# Designing a minibinder against a bacterial Mut7-C RNAse domain

How can a small helical protein hold a surface that mixes exposed backbone, hydrophobic side chains and positive charge? Backbone needs well-aimed hydrogen bonds, hydrophobic groups need close packing, and buried charges need partners. One site on a bacterial Mut7-C RNAse domain-containing protein posed all three problems to a 70-residue minibinder. Every structure here was modeled, so each effect on binding is a prediction, not a measurement.

Target sequence: MSEMRSGQATCFLCDQNLGRLARWLRILGFDAEYMQSWNEERVKTARLENRIILTRNHSLASHESAVLVRSDHVQEQLHELAASVDLKAGYRPFSRCCVCNNLLEAVSREEVRSLVPEYTYQTQERFSRCPSCTRIYWKGSHHDRASRIVSTIVSPGMAT

Starting binder: MKTREELIKEEANRLFDQFVEKVAAEYGDYVRPKHYLAYKKKYYQLYKAGDFDGIDELKKEVVREYEADQ

The two are predicted to dock like this:
């Protein structure tokens, strides 16, 4: 039986020490909240929100909504998670602030004149902005080796 | 005709923007940090004063913002 929440975007709550994982899930476009320290009230709320709880704590992982993350390395953590959760269904890169977890809003190139480094302004067409913290990204902001690996994990049916 | 001060400000802004672009590329991350405008203004003031030690400290502060966001 499909989960009641199968028509909703997958959301996460990352336990302490999984801040890098939370950040990478946001880079992939997922709503991923992070607890800097264990907070029982936040966990209760996360369950009501149907968030998948990610933790390194074996006893917490026994809960049906929790996933145990064994590795210390974010790339391996993403591989572990992909085995348990369909990350392809929710993949929306360039859609979410990796710092604040808010959805980014599209802004025109003209709107960011003098608000971003000049060479970036001159060479890029599409920008997005976090409405909360005002950080500005462009479509190629997530440019590194880990992003290529994650793209392979999420889109295995296409030539990458 | 641009004044001497305008030319200094343009050069300072160019150098600062090149630095931010390098840091953003290093982290694979946002291109406008939260404090971008304040950093840029401070960079110009330090550059105009020839305060190279202050510039080095500001660059470290910019990197610390990106590091804290990891």
């Amino acid at each position: 039986m499909s989960e009641m929440r199968s028509g909703q975007a997958t959301c996460f709550l990352c336990d302490q020490n999984l801040g890098r994982l939370a950040r990478w899930l946001r880079i992939l476009g997922f709503d991923a909240e992070y607890m800097q320290s264990w907070n029982e009230e936040r966990v209760k709320t996360a369950r009501l929100e149907n968030r998948i709880i990610l933790t390194r704590n074996h006893s917490l992982a026994s809960h049906e909504s929790a996933v145990l993350v064994r590795s210390d390395h974010v790339q391996e953590q993403l591989h572990e998670l992909a085995a348990s959760v369909d990350l392809k269904a929710g993949y929306r890169p360039f859609s979410r602030c990796c710092v604040c977890n808010n959805l980014l809003e599209a802004v025109s190139r003209e709107e960011v004149r003098s608000l971003v480094p000049e060479y970036t302004y001159q060479t890029q067409e599409r920008f997005s902005r976090c409405p909360s913290c005002t950080r500005i990204y462009w479509k190629g902001s997530h440019h590194d080796r880990a992003s290529r690996i994650v793209s392979t994990i999420v889109s295995p049916g296409m030539a990458t | 005709m641009k004044t001497r001060e305008e030319l200094i400000k343009e050069e300072a802004n160019r150098l600062f923007d090149q630095f931010v672009e390098k840091v953003a590329a290093e982290y694979g991350d946002y291109v406008r940090p939260k404090h971008y405008l304040a950093y840029k203004k401070k960079y110009y003031q330090l550059y105009k004063a020839g305060d190279f030690d202050g510039i080095d400290e500001l660059k470290k502060e910019v990197v610390r913002e990106y590091e804290a966001d990891q």

The binder's first helix lay against the target's Pro117 to Thr120, its following loop ran along the target strand around Ile136, and its third helix reached the target's Arg23 and Arg135. Each mutant was made from, and compared with, the best design so far. Replaced residues always belong to the binder, and the partners they touched to the target.

## Alanine 25 to phenylalanine, aspartate 69 to asparagine

Ala25, in helix 1, had no steady partner, while Asp69, in helix 3, formed a salt bridge with Arg135. Predicted binding was much weaker, and no reliable complex emerged. Asparagine lacks the charge for that bridge, although phenylalanine's bulk may also have mattered.

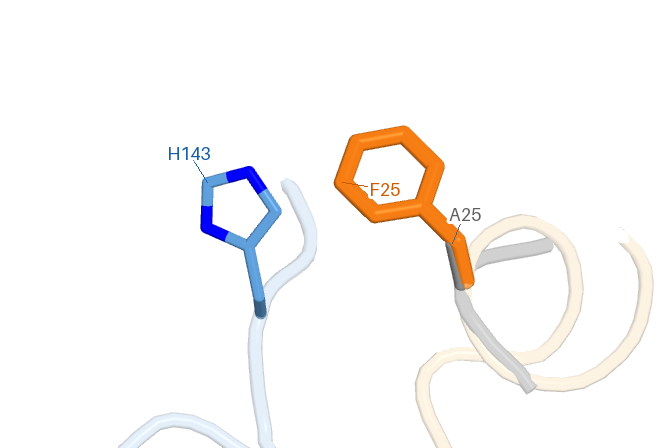
Alanine 25 to phenylalanine, overlaid on the earlier pose near His143, with old side chains gray, new ones orange and target residues blue. These views use one predicted model apiece and draw its polar contacts as dashes; some don't hold up in repeat predictions, and the text doesn't count them.

## Aspartate 29 to glutamate, tyrosine 36 to valine, glutamate 65 to tyrosine, aspartate 69 to glutamine

Loop residue Asp29 paired with Arg23, and helix 3's Glu65 and Asp69 with Arg135. Tyr36, in helix 2, covered Leu115 to Pro117. Computed binding fell sharply, leaving the placement uncertain. Removing two acids and an aromatic ring plausibly cost both attraction and packing.

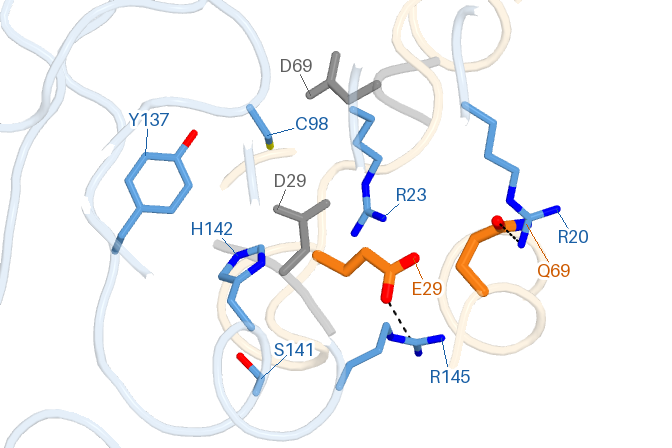
Aspartate 29 to glutamate and aspartate 69 to glutamine, with target Arg20, Arg23 and Tyr137.

## Tyrosine 30 to methionine, arginine 32 to tyrosine, proline 33 to phenylalanine, glutamine 70 to glutamate

Tyr30 rested on Arg135 and Tyr137, and Arg32 hydrogen-bonded to the backbone of Leu115, Thr134 and Ile136. Pro33 and the terminal Gln70 only grazed the target. Predicted affinity was far lower. No dependable pose remained, perhaps because the loop had been reshaped.

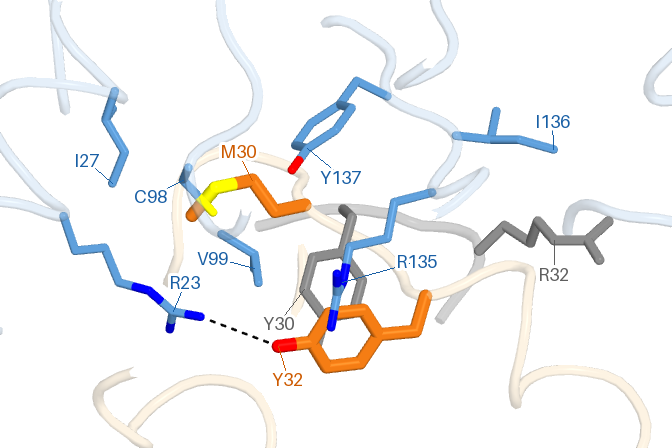
Arginine 32 to tyrosine and tyrosine 30 to methionine, with target Arg135 to Tyr137.

## Glutamate 21 to glutamine, aspartate 29 to isoleucine, arginine 32 to lysine, aspartate 69 to glutamate

Glu21, in helix 1, hydrogen-bonded to Tyr119 and Thr120. Asp29 and Asp69 held arginines, and Arg32 bound backbone. The mutant suffered a large drop in computed binding and could not be placed reliably. Even similar side chains differ in charge or reach, which may have disrupted these polar contacts.

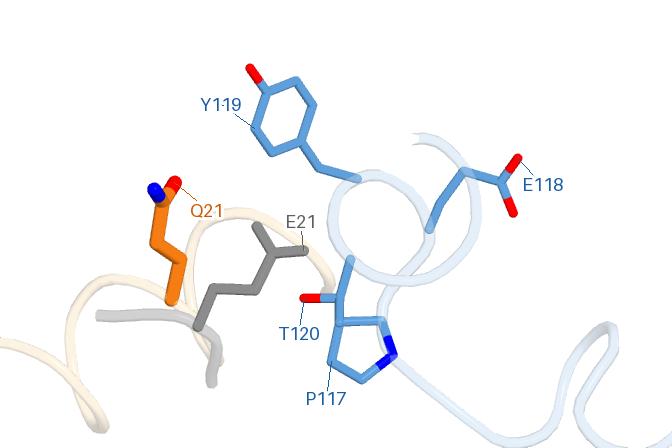
Glutamate 21 to glutamine, overlaid on the earlier pose near target Pro117 to Thr120.

## Alanine 25 to serine, valine 31 to lysine, lysine 34 to glutamine, glutamine 70 to tryptophan

Val31 nestled among Val116, Pro117, Thr120, Ile136 and Trp138, whereas the other three touched little or nothing. Predicted binding weakened greatly, with no convincing complex. Lysine's charge in that hydrophobic patch was a likely, though unisolated, cause.

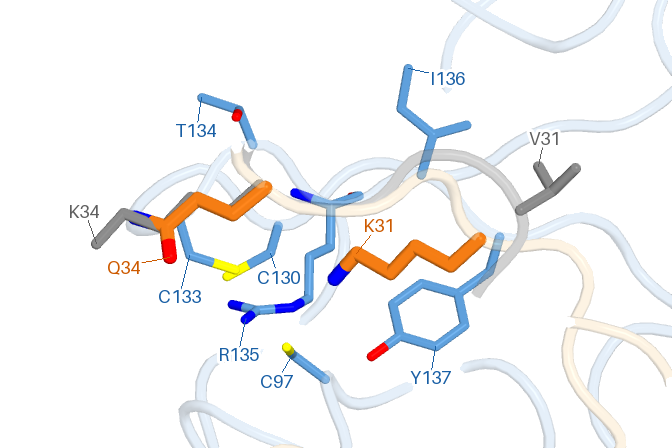
Valine 31 to lysine and lysine 34 to glutamine, overlaid on the earlier pose near target Cys133 to Tyr137.

## Aspartate 29 to leucine, proline 33 to asparagine

Asp29 paired with Arg23, and Pro33, at the start of helix 2, brushed Arg135. Computed binding went far down, and the pose became doubtful. Losing either the polar group or proline's rigidity could have been responsible.

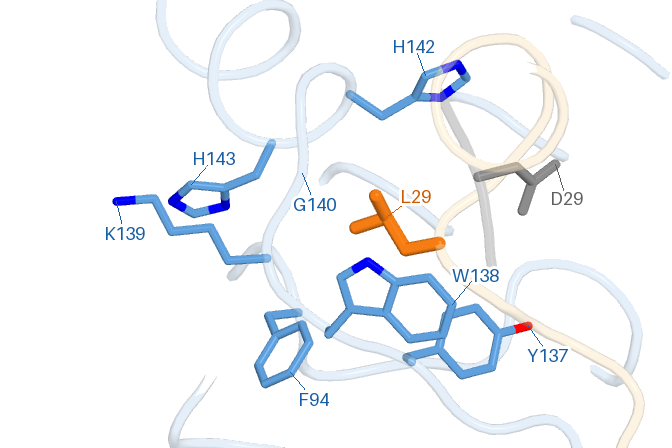
Aspartate 29 to leucine, with target Tyr137, Trp138 and His142.

## Aspartate 17 to tyrosine, aspartate 69 to glycine

Asp17, in helix 1, lay on Pro117 and hydrogen-bonded to Glu118's backbone. Asp69 touched Arg23, Val99 and Arg135. Much lower predicted affinity followed, without a trustworthy structure. Acidic anchors at two separate points had gone, which may explain it.

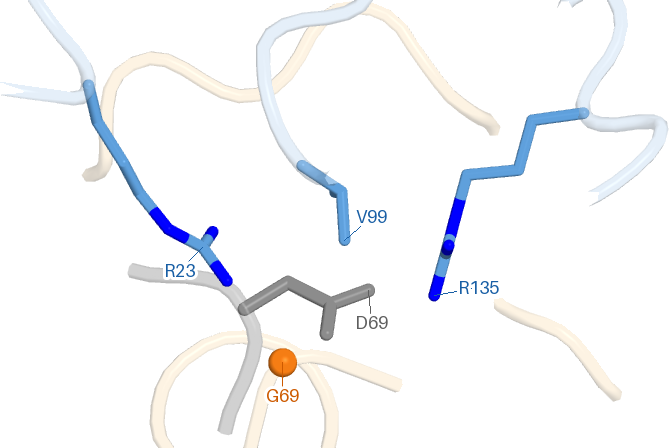
Aspartate 69 to glycine, with target Arg23, Val99 and Arg135.

## Alanine 25 to aspartate, aspartate 29 to serine

Ala25 lacked a steady partner, and Asp29 held Arg23. Predicted binding was much stronger, and this mutant became the best design so far.

The binder shifted. Ser29 packed against Trp138 and paired with its backbone, while Asp25 grazed Ser141 and Arg145. Binder Ala24 also reached Trp138, although Val31 lost its packing on Thr120 and Ile136, and Arg32 came close to the like-charged Arg135. The gain probably came from the new fit around Trp138, but neither replacement was tested alone.

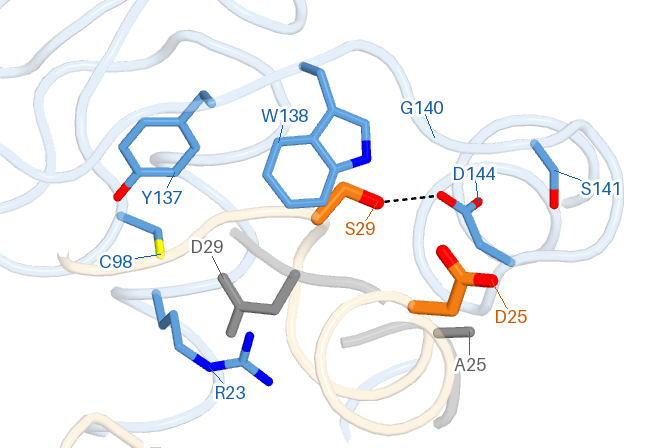
Aspartate 29 to serine and alanine 25 to aspartate, with target Arg23, Trp138 and Ser141.

## Aspartate 25 to glutamate, valine 31 to isoleucine, leucine 37 to tyrosine, aspartate 69 to glutamate

Asp25 grazed Arg145, Val31 touched Val116, Pro117 and Trp138, Leu37 in helix 2 met Leu115, and Asp69 bridged to Arg135. Computed binding dropped steeply.

Glu25 gained a salt bridge with Arg145, Glu69 kept the one with Arg135, and Tyr37 reached Pro117 and Glu118. Ile31, however, lay on Arg135 and Ile136, having lost the hydrophobic patch and valine's backbone bond to Ile136. Binder Glu21 also lost its bond to Thr120's side chain. An extra salt bridge apparently could not repay the disturbed fit.

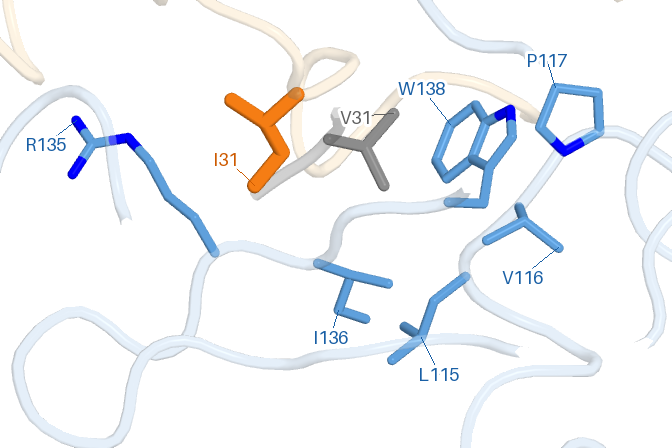
Valine 31 to isoleucine, with target Val116, Pro117, Ile136 and Trp138.

## Valine 20 to isoleucine, and tyrosine 30, valine 31 and arginine 32 to aspartate

Val20, in helix 1, touched Pro117, while the three loop residues packed along Arg135 to Trp138. Predicted affinity fell a long way, and no pose was credible. Consecutive carboxylates were probably costly to bury, despite the nearby arginine.

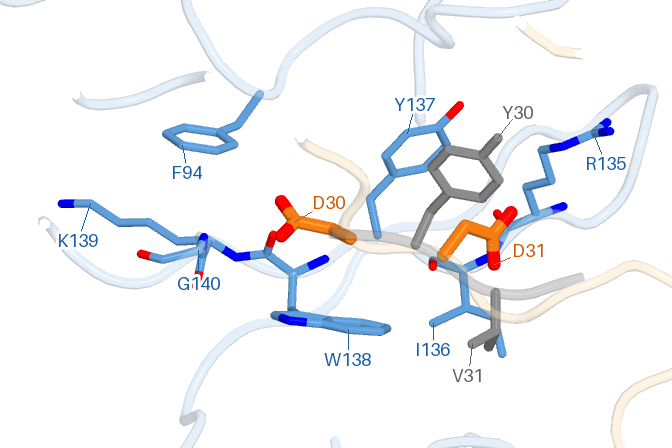
Tyrosine 30 and valine 31 to aspartate, overlaid on the earlier pose near target Arg135 to Trp138.

## Glycine 28 to methionine, arginine 32 to leucine

In the loop, Gly28 skimmed Tyr137 and Arg32 lay against Arg135. The result was far weaker predicted binding and an unresolved placement. Leucine removed a like-charge pairing, but the loop may have needed glycine's backbone freedom.

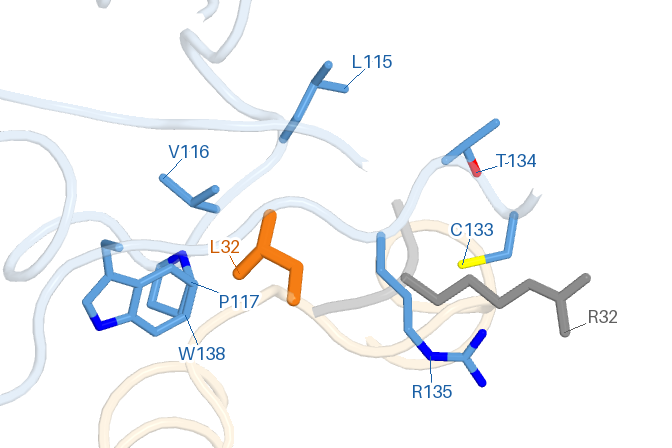
Arginine 32 to leucine, overlaid on the earlier pose near target Leu115 and Arg135.

## Tyrosine 27 to tryptophan, tyrosine 30 to lysine, valine 31 to serine, proline 33 to lysine

Tyr27's backbone bonded to Arg23, Tyr30 covered Cys98, Arg135 and Tyr137, Val31 filled the hydrophobic patch, and Pro33 met Ile136. Computed binding went down heavily, with no reliable arrangement. Lost packing and added positive charge near Arg135 were both plausible causes.

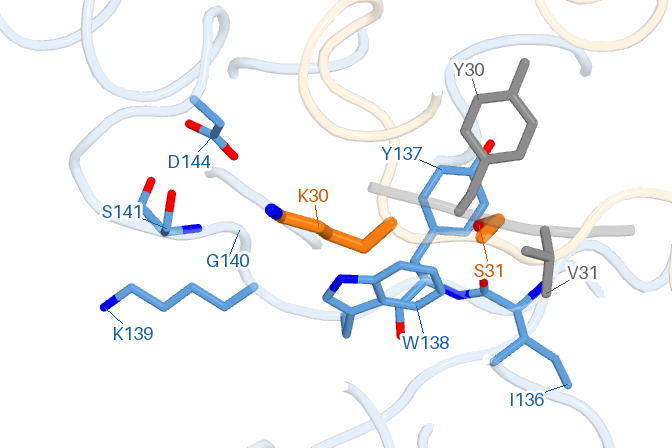
Valine 31 to serine and tyrosine 30 to lysine, overlaid on the earlier pose near target Ile136 to Trp138.

## Serine 29 to aspartate, arginine 32 to lysine

Ser29 paired with Trp138, and Arg32 rested on Arg135. Predicted affinity was much lower, and the complex was uncertain. Lysine preserved a positive charge, but the earlier contacts did not explain so large a loss.

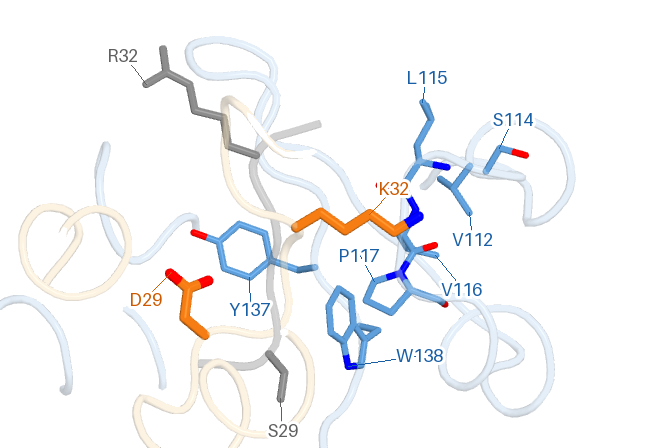
Serine 29 to aspartate and arginine 32 to lysine, overlaid on the earlier pose near target Leu115 and Trp138.

## Glutamine 18 to isoleucine, glutamate 26 to lysine, serine 29 to aspartate, arginine 32 to isoleucine

Gln18 and Glu26, in helix 1, had no steady partners. Ser29 met Trp138, and Arg32 met Arg135. Computed binding went up, making this the best design so far.

Asp29 kept the Trp138 pairing, packed on Gly140 and hydrogen-bonded to Ser141 and His142. Ile32 lay on Arg135 without repelling it, Lys26 brushed His142, and Ile18 made no steady contact. Because the preceding mutant also carried Asp29, its value evidently depended on the accompanying replacements, perhaps the uncharged residue at 32.

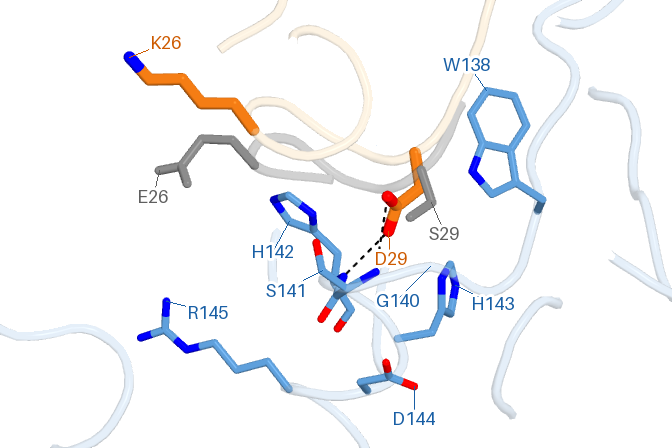
Serine 29 to aspartate and glutamate 26 to lysine, with target Trp138 and Gly140 to His142.

## Tyrosine 36 to tryptophan, leucine 37 to histidine

Tyr36 covered Leu115 to Pro117 and hydrogen-bonded to Val116's backbone, while Leu37 touched Leu115. Predicted binding was weaker. Both new side chains kept that packing, but Trp36 bonded to Ser114's backbone instead, and binder Pro33 lost Leu115. Tyrosine and leucine seemingly fitted this ridge more closely.

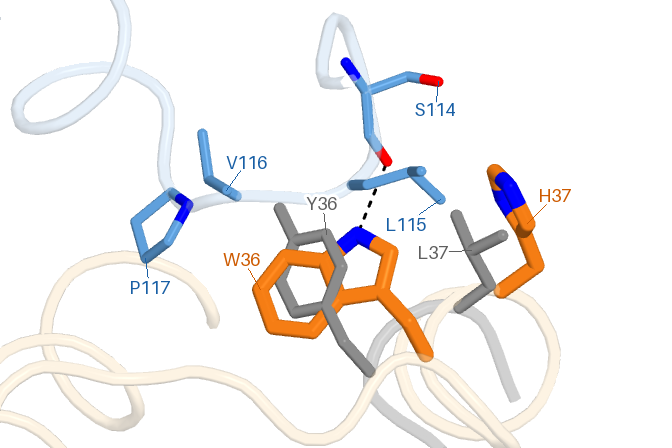
Tyrosine 36 to tryptophan and leucine 37 to histidine, with target Ser114 to Pro117.

## Aspartate 17 to valine, aspartate 69 to glutamate

Asp17 bonded to Glu118's backbone, and Asp69 touched Arg23, Val99 and Arg135. Predicted affinity dropped markedly, leaving no dependable pose. Valine's side chain cannot hydrogen-bond, and glutamate's extra length may have added to the loss.

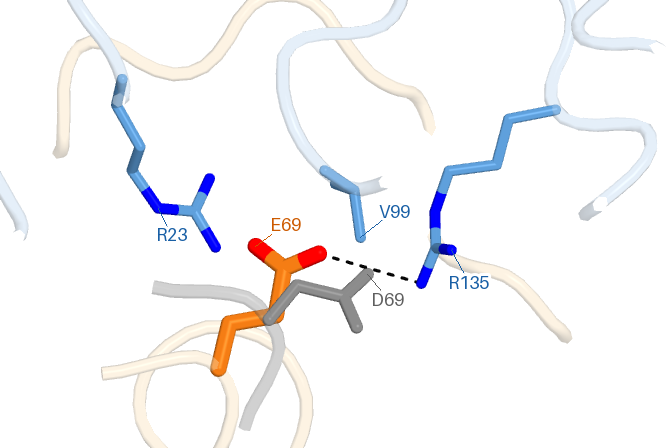
Aspartate 69 to glutamate, with target Arg23, Val99 and Arg135.

## What the target wanted

The best design overall carried Ile18, Asp25, Lys26 and Ile32, with position 29 back at aspartate. Its predicted binding was far stronger than the starting binder's, and its modeled interface was confident.

Final binder: MKTREELIKEEANRLFDIFVEKVADKYGDYVIPKHYLAYKKKYYQLYKAGDFDGIDELKKEVVREYEADQ

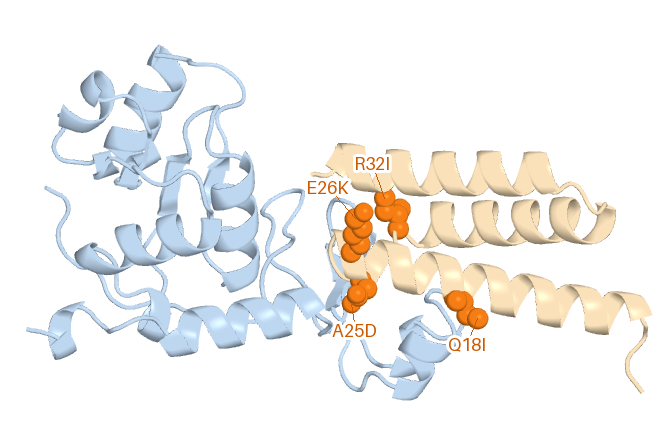
The final complex, with the target pale blue, the binder pale orange and side chains differing from the start as orange spheres.

The predictions favored a binder loop that paired backbone with the target's Ile136 and Trp138, using a compact hydrophobic Val31, an aromatic Tyr30 and an uncharged Ile32. The binder's Val20, Pro33, Tyr36 and Leu37 covered the target's ridge from Leu115 to Pro117. Around this core, the favored binder residues were acidic: Asp17 and Glu21 for the target's Glu118 to Thr120, Asp25 and Asp29 for its Ser141 and His142, and Asp69 for its Arg135.

Because replacements always came in groups, individual preferences remained inferences. The predictions argued against polar or larger residues at binder position 31, against removing Gly28, Pro33 or Tyr36, and against changing Asp17 or Asp69, even by lengthening the latter to glutamate.